Side-chain replacements in a nanobody against a cyanobacterial single-stranded DNA-binding protein

The site on this single-stranded DNA-binding protein from Cyanophyceae places a largely polar helix beside a stretch of mixed acidic and hydrophobic residues. A nanobody must cover the greasy surface while replacing the hydrogen bonds that polar groups otherwise make with water. All structures here are modelled, and every effect on binding comes from computation rather than experiment.

Target: MTWATVTVCGYVAAKPTIRHFERGTVLCSFPVYVNRRKTEGDEVPPLKFQVEIWGNQAETAMNLLDKGARTTVTGRLDEDHYTDKEGQPATALKIRFAEVLDYGVKPAEEPAPASA

Starting nanobody: QVQLVESGGGVVQPGRSLRLSCAASGSLSNFNLIGWYRQAPGKQRELVASIVTRNGRLNYADSVKGRFTISRDNSKNTMYLQMNSLKPEDTAVYYCYALLLVRRPGGGYDHYHYWGQGTQVTVSS

In silico complex, binder last:
């Protein structure tokens, strides 16, 4: 049996989604963008990973992450093949059975305290 | 020794309001997230509302947005769920919930989940 793991630090590109399965298993999924170093001024699109977190950590990720959060995740690197909305073959990079190593939380803008 | 105790459940008619309270034995500010889940008969437990404690961000299930409001009173160490315009589909056991994340030395977190015993909310004519 062979496998690969990946650890990425990037930005959550869309609000996480959650699915509940019949036996109580829970899956949280969200895309993470990882910016690439530009070479000679070229625009290089970010790497995109679809992150999948199962179980109790899925609920945590759904509650703590939002679009724009910086996060570090690790898991099994994989590639899905699918048919896109135009009927063409496509692939997606996946991080399966992922764990969040560092949660990013956007600070809330609190009103200034009263001068009293 | 973290304990969460819910109160305020009951039987109410559709369109009425109910306020749930959750008293904590420890400071609510020590948790990373606090909130409410519910479980209807034959269904899986689902998030209703939560507060990310560090920055105050609120989360709501789509089914309750605009009708329910989560809040907290740190001086009383108590969290609340105000439930307005109640519907029969809101019938469930409601659970107070808290999450504590403890950072491991090499990165990542140990996750500690705390649940209350639950309080029944029944919305029926």
């Amino acid at each position: 049996m062979t496998w690969a793991t990946v650890t990425v630090c990037g930005y959550v590109a869309a609000k996480p989604t959650i699915r509940h399965f019949e036996r109580g298993t829970v899956l949280c999924s969200f895309p993470v963008y990882v910016n690439r170093r530009k070479t000679e001024g070229d625009e290089v699109p970010p790497l995109k990973f679809q992150v999948e977190i199962w179980g109790n950590q899925a609920e945590t990720a759904m509650n703590l992450l939002d679009k724009g959060a910086r996060t570090t995740v690790t898991g099994r690197l994989d590639e899905d093949h699918y048919t896109d909305k135009e009927g063409q073959p496509a692939t997606a990079l996946k991080i399966r059975f992922a764990e969040v190593l560092d949660y990013g939380v956007k600070p809330a803008e609190e009103p200034a305290p009263a001068s009293a | 020794q973290v304990q969460l105790v819910e109160s305020g459940g009951g039987v109410v008619q559709p369109g009425r309001s109910l306020r749930l309270s959750c008293a904590a034995s420890g400071s609510l500010s020590n948790f990373n997230l606090i909130g409410w889940y519910r479980q209807a008969p034959g269904k899986q437990r689902e998030l209703v509302a939560s507060i990310v404690t560090r920055n105050g961000r609120l989360n709501y299930a789509d089914s309750v947005k605009g009708r329910f409001t989560i809040s907290r009173d740190n001086s009383k160490n108590t969290m609340y769920l105000q439930m307005n315009s109640l519907k029969p589909e809101d019938t469930a056991v409601y659970y107070c919930y808290a999450l504590l994340l403890v950072r491991r030395p090499g990165g990542g977190y140990d996750h500690y989940h705390y649940w209350g015993q639950g309080t029944q909310v029944t919305v029926s004519s």

Numbering is sequential along each chain. Replacements are always in the nanobody, and each variant is built on and compared with the best design so far, the incumbent.

The first variant changes R to Y at position 57 (CDR2) and Y to W at position 109 (CDR3). R57 hydrogen-bonds to the backbone of target N63 and L64 and pairs with target D66; Y109 packs and hydrogen-bonds against target D102 and Y103. The variant scores far below the start and yields no reliable pose. Lost charge or added bulk could be responsible.

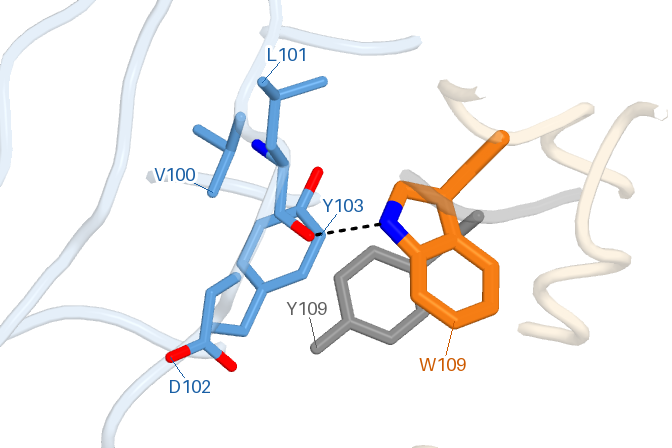
Y to W at position 109 near target D102 and Y103, with the old side chain gray, the new one orange and target residues blue. Only one of the repeated predictions is pictured each time, with dashes for its possible hydrogen bonds; the text counts only contacts that most of the models share.

Variant 2 changes G to F at position 108 and H to K at position 113, both in CDR3. G108 makes a backbone hydrogen bond with target L101, and H113 rests on target N56. It scores level with the start, which is retained. In a shifted pose, F108 packs on target E99 and L101, while K113 hydrogen-bonds to target N56 and pairs with target E59. The loss of salt bridges from nanobody R103 and R104 may offset these gains.

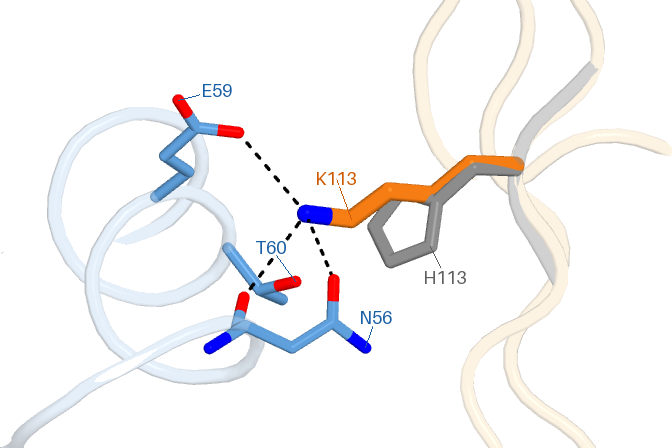
H to K at position 113 near target N56, E59 and T60, with the old binder overlaid on the new pose.

Variant 3 combines L to G at position 101, a CDR3 residue lying against target T60 and Y103, with Y to Q at position 109, beside target D102 and Y103. This is expected to reduce affinity sharply. No dependable pose emerges, plausibly because both replacements remove hydrophobic surface.

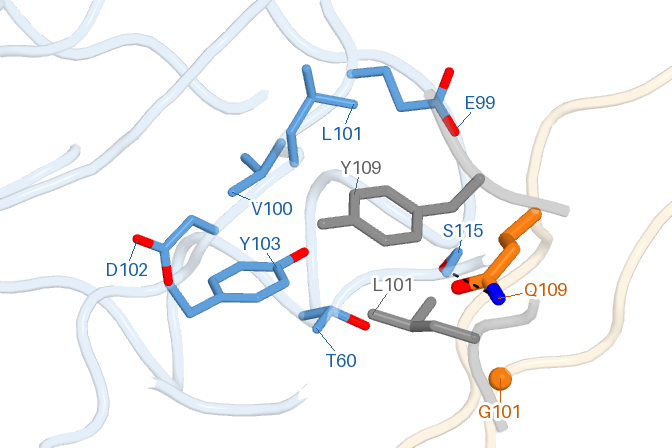
Y to Q at position 109 and L to G at position 101, with target T60, D102 and Y103.

Variant 4 changes R to I at position 54 (CDR2), which grazes target V105, and L to T at position 101, over target T60 and Y103. It underperforms in silico, and its placement is uncertain. Threonine may cover the leucine's patch poorly, although the two effects cannot be separated.

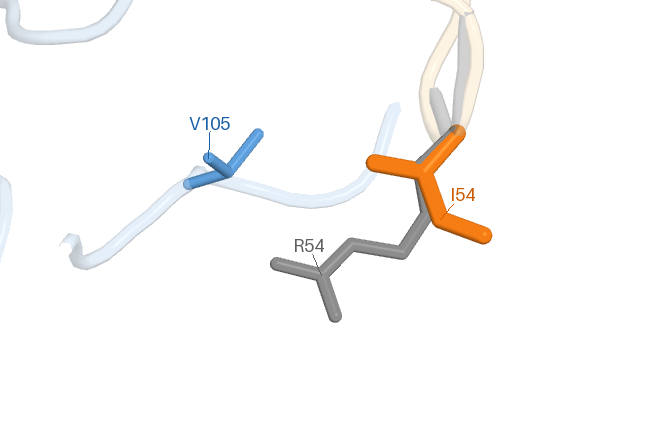
R to I at position 54 beside target V105, overlaid on the earlier pose.

In variant 5, N to S at position 59 (CDR2) accompanies L to G at position 99 (CDR3). N59 hydrogen-bonds to the backbone of target N63, and L99 packs on target T60. The pair is expected to hurt badly, and the model finds no convincing pose. Shortening both side chains probably leaves the helix poorly supported.

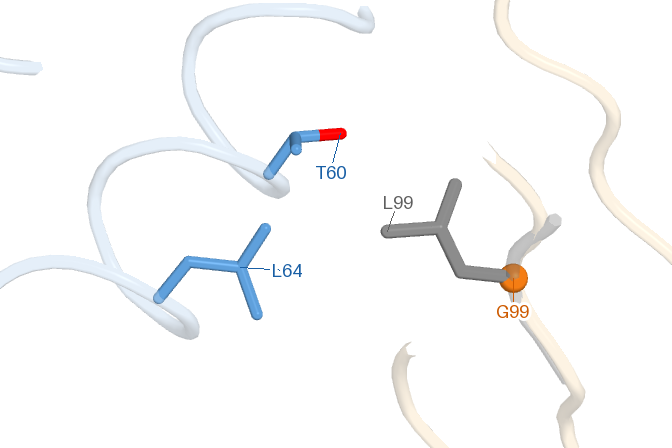
L to G at position 99 near target T60 and L64, overlaid on the earlier pose.

Variant 6 joins G to F at position 108, beside target L101, with H to D at position 111 (CDR3). H111 packs on target Q57 and T60 and hydrogen-bonds to the latter. Predicted affinity is essentially unchanged, and the start remains the incumbent. D111 keeps the T60 bond and adds one to the Q57 backbone, and F108 packs on target T74, E99 and L101. Nanobody R103 and Y109 lose contacts, perhaps cancelling any benefit.

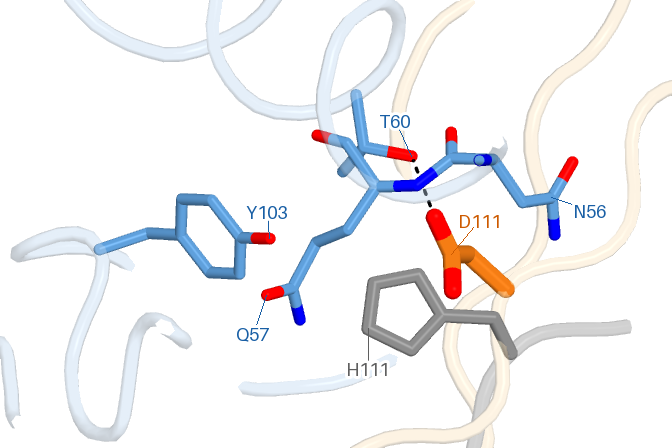
H to D at position 111 with target N56, Q57 and T60.

Variant 7 changes Y to I at position 109, against target D102 and Y103, and H to D at position 111, against target Q57 and T60. It scores far above the start and becomes the incumbent. The pose shifts: I109 packs on target Y103 and P107 and hydrogen-bonds through its backbone to target Q57, while D111 keeps the T60 bond. Nanobody Q1 and V2 now engage the target's C-terminal tail at P113, A114 and A116. A compact, branched residue at 109 may permit this broader fit, though the aspartate may also contribute.

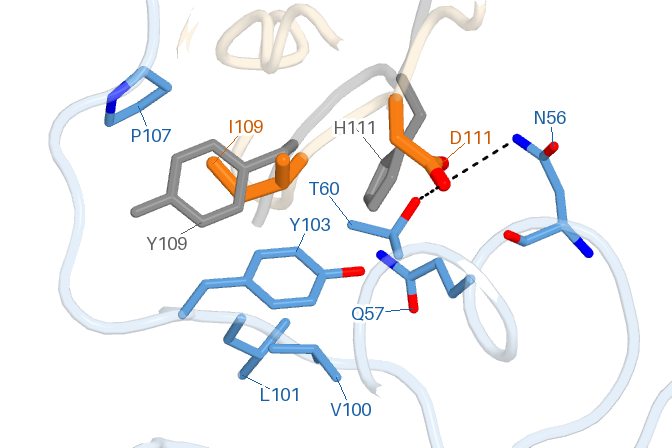
Y to I at position 109 and H to D at position 111 with target Q57, T60, Y103 and P107, the old binder overlaid on the new pose.

Variant 8 changes R to D at position 54 and H to K at position 113. In the incumbent, R54 brushes target K106 and H113 hydrogen-bonds to target T60. The combination is expected to enhance affinity and is carried forward. D54 packs on target V105 and hydrogen-bonds to the K106 backbone; K113 hydrogen-bonds to target N56 and forms a salt bridge with target E59. Both charges appear to suit their surroundings, but neither earns the credit alone.

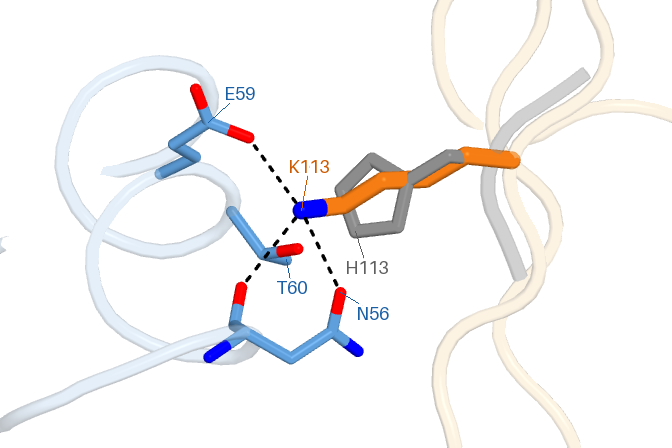
H to K at position 113 with target N56, E59 and T60.

Variant 9 changes D to V at position 54, beside target V105 and K106, and I to Y at position 109, which packs on target L101, Y103 and P107. It underperforms by a wide margin in silico. V54 packs on target K106 without the hydrogen bond, and Y109 retains only Y103 among those packing partners. The pose moves and nanobody Q1 and V2 lose tail contacts, suggesting that the ring fits this arrangement poorly.

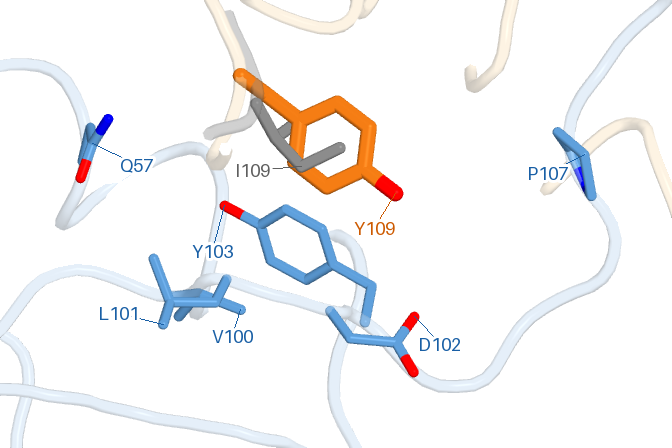
I to Y at position 109 among target L101, Y103 and P107.

Variant 10 carries I to F at position 109, in that same hydrophobic patch, and Y to Q at position 112 (CDR3), which rests on target A112. A large drop in affinity is predicted. Like tyrosine, F109 misses target L101 and P107, which points to shape rather than the hydroxyl. Q112 finds no stable partner, and further tail contacts disappear.

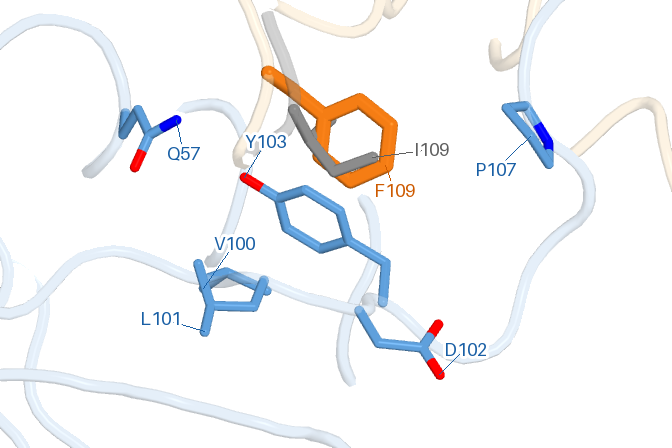
I to F at position 109 among target L101, Y103 and P107.

Variant 11 changes N to T at position 59, now only skimming target K15, and R to V at position 103 (CDR3). R103 packs on target P107, bonds backbone to backbone with target A108 and pairs with target E109. The variant scores far below the incumbent, with no trustworthy pose. Losing arginine's reach and charge is the likelier cause.

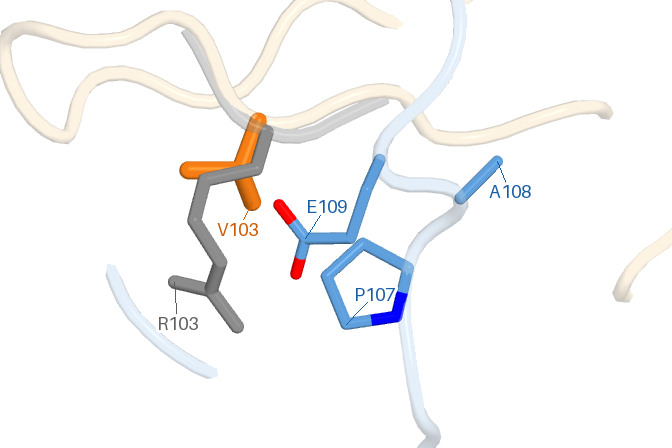
R to V at position 103 near target P107, A108 and E109, overlaid on the earlier pose.

Variant 12 changes D to R at position 54, beside target V105 and K106, and D to A at position 111, which hydrogen-bonds to target N56 and T60. These replacements are expected to hurt substantially. R54 makes no lasting contact, possibly repelled by target K106. A111 still packs on target T60, but its methyl group cannot replace the hydrogen bonds.

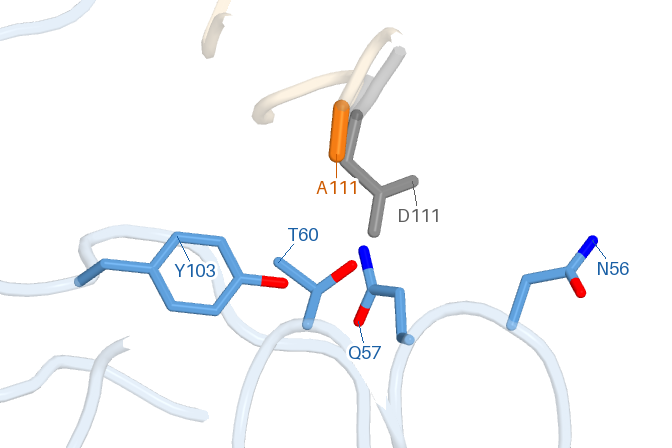
D to A at position 111 with target N56, Q57 and T60.

Variant 13 introduces D to Y at position 111, bonded to target N56 and T60, and K to Y at position 113, bonded to target N56 and E59. In silico, it underperforms severely. Y111 packs on target Q57, T60 and Y103 and hydrogen-bonds to Y103, while Y113 scarcely reaches the helix. The new contacts apparently cannot repay the lost helix hydrogen bonds and salt bridge.

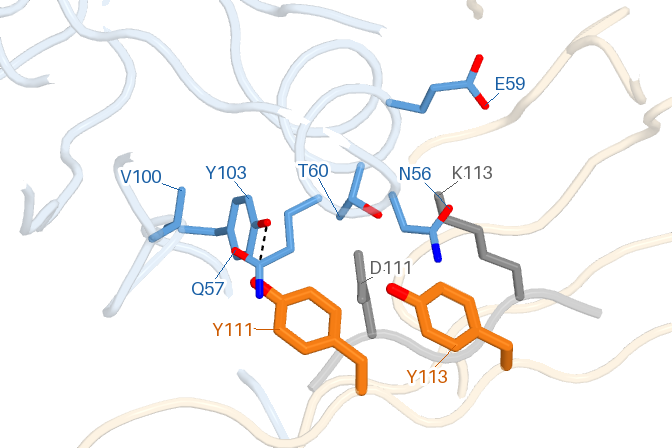
D to Y at position 111 and K to Y at position 113, with target N56, E59, T60 and Y103.

Variant 14 changes L to F at position 101, now seated on target L64, Y103 and P107, and G to K at position 108, lightly touching target E99 and L101. It scores well below the incumbent, a large loss. F101 adds contacts with target V105 and K106, but nanobody N32 and D54 leave V105, and K108 only grazes target E99. The ring may crowd its neighbours, or the loop may need glycine's flexibility.

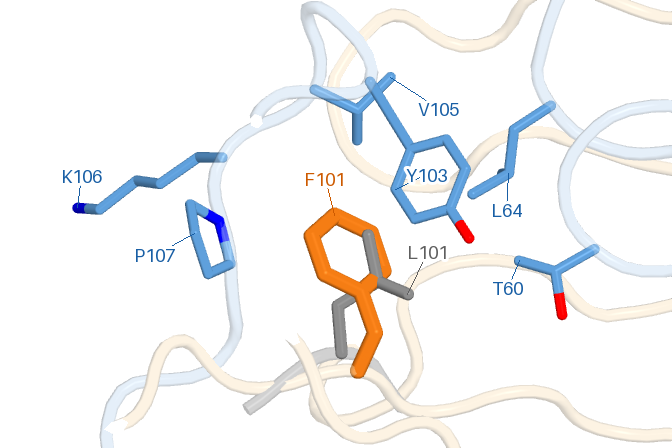
L to F at position 101 among target L64, Y103, V105, K106 and P107.

Variant 15 changes L to S at position 33 (CDR1), which covers target N63 and L64, and D to H at position 111, bonded to target N56 and T60. Affinity is expected to fall steeply. S33 has little contact with the helix, and H111 keeps the T60 bond but not the one to N56. Nanobody I109 and K113 also lose hydrogen bonds, suggesting a looser hold on the helix.

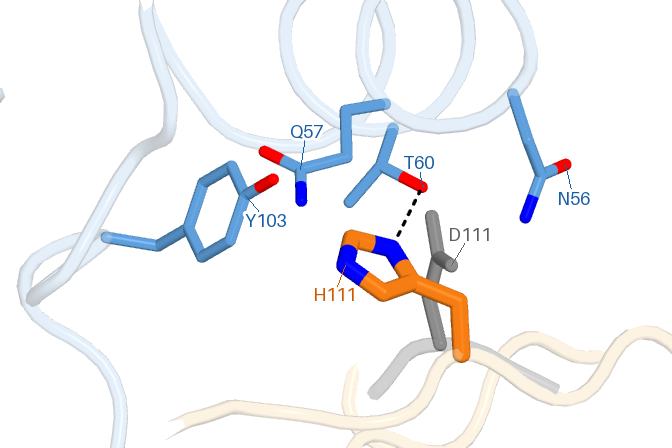
D to H at position 111 with target N56, Q57, T60 and Y103.

Variant 16 changes L to Q at position 101, on target L64, Y103 and P107, and Y to F at position 112, on target A112. It scores far below the incumbent. Q101 keeps only target Y103, F112 has no persistent contact, and nanobody Q1 and V2 lose tail contacts. A polar amide probably suits the hydrophobic patch poorly, and the missing hydroxyl may also matter.

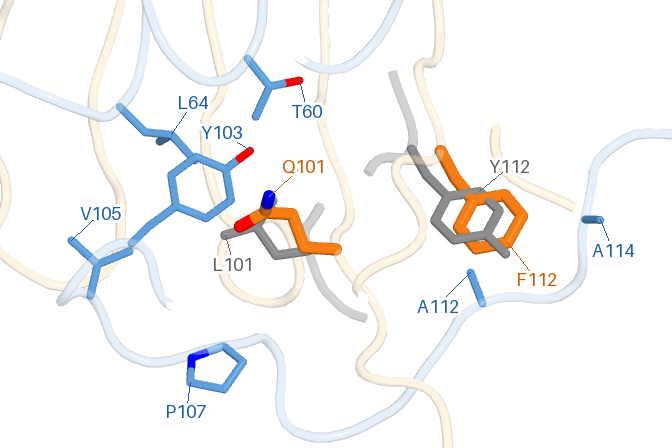
L to Q at position 101 and Y to F at position 112, with target L64, Y103, P107 and A112.

The best design is variant 8, which scores far above the start and has a confidently predicted interface. It carries R to D at position 54, Y to I at position 109, H to D at position 111 and H to K at position 113.

Final nanobody: QVQLVESGGGVVQPGRSLRLSCAASGSLSNFNLIGWYRQAPGKQRELVASIVTDNGRLNYADSVKGRFTISRDNSKNTMYLQMNSLKPEDTAVYYCYALLLVRRPGGGIDDYKYWGQGTQVTVSS

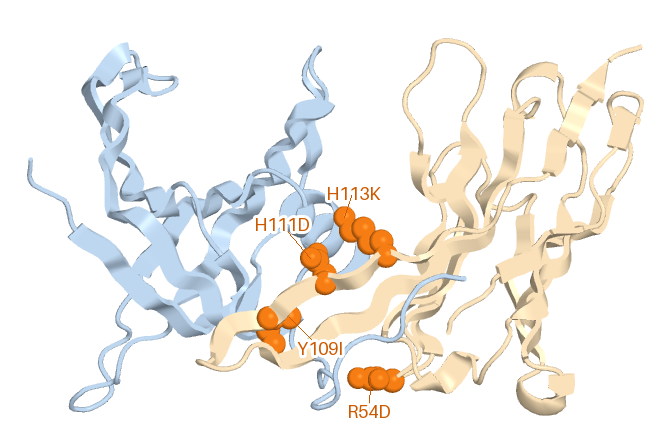
The whole final complex, with the target pale blue, the binder pale orange and side chains that differ from the start as orange spheres.

The predictions favor an aliphatic centre with matched polar edges, although paired replacements leave individual contributions uncertain. Nanobody L33, L99, L101 and I109 cover target T60, L64, Y103 and P107. Along the helix, the preferred residues are a short hydrogen-bond acceptor at nanobody position 111, for target N56 and T60, and lysine at 113, for target N56 and E59. Nanobody D54 meets the backbone of target K106, R103 pairs with target E109, and Y112 and the N-terminus hold the target's tail. The predictions disfavor designs with aromatic rings at 109 in this pose, smaller, polar or bulkier residues at 101, shortened leucines at 33 or 99, or loss of the charges at 54, 103, 111 and 113.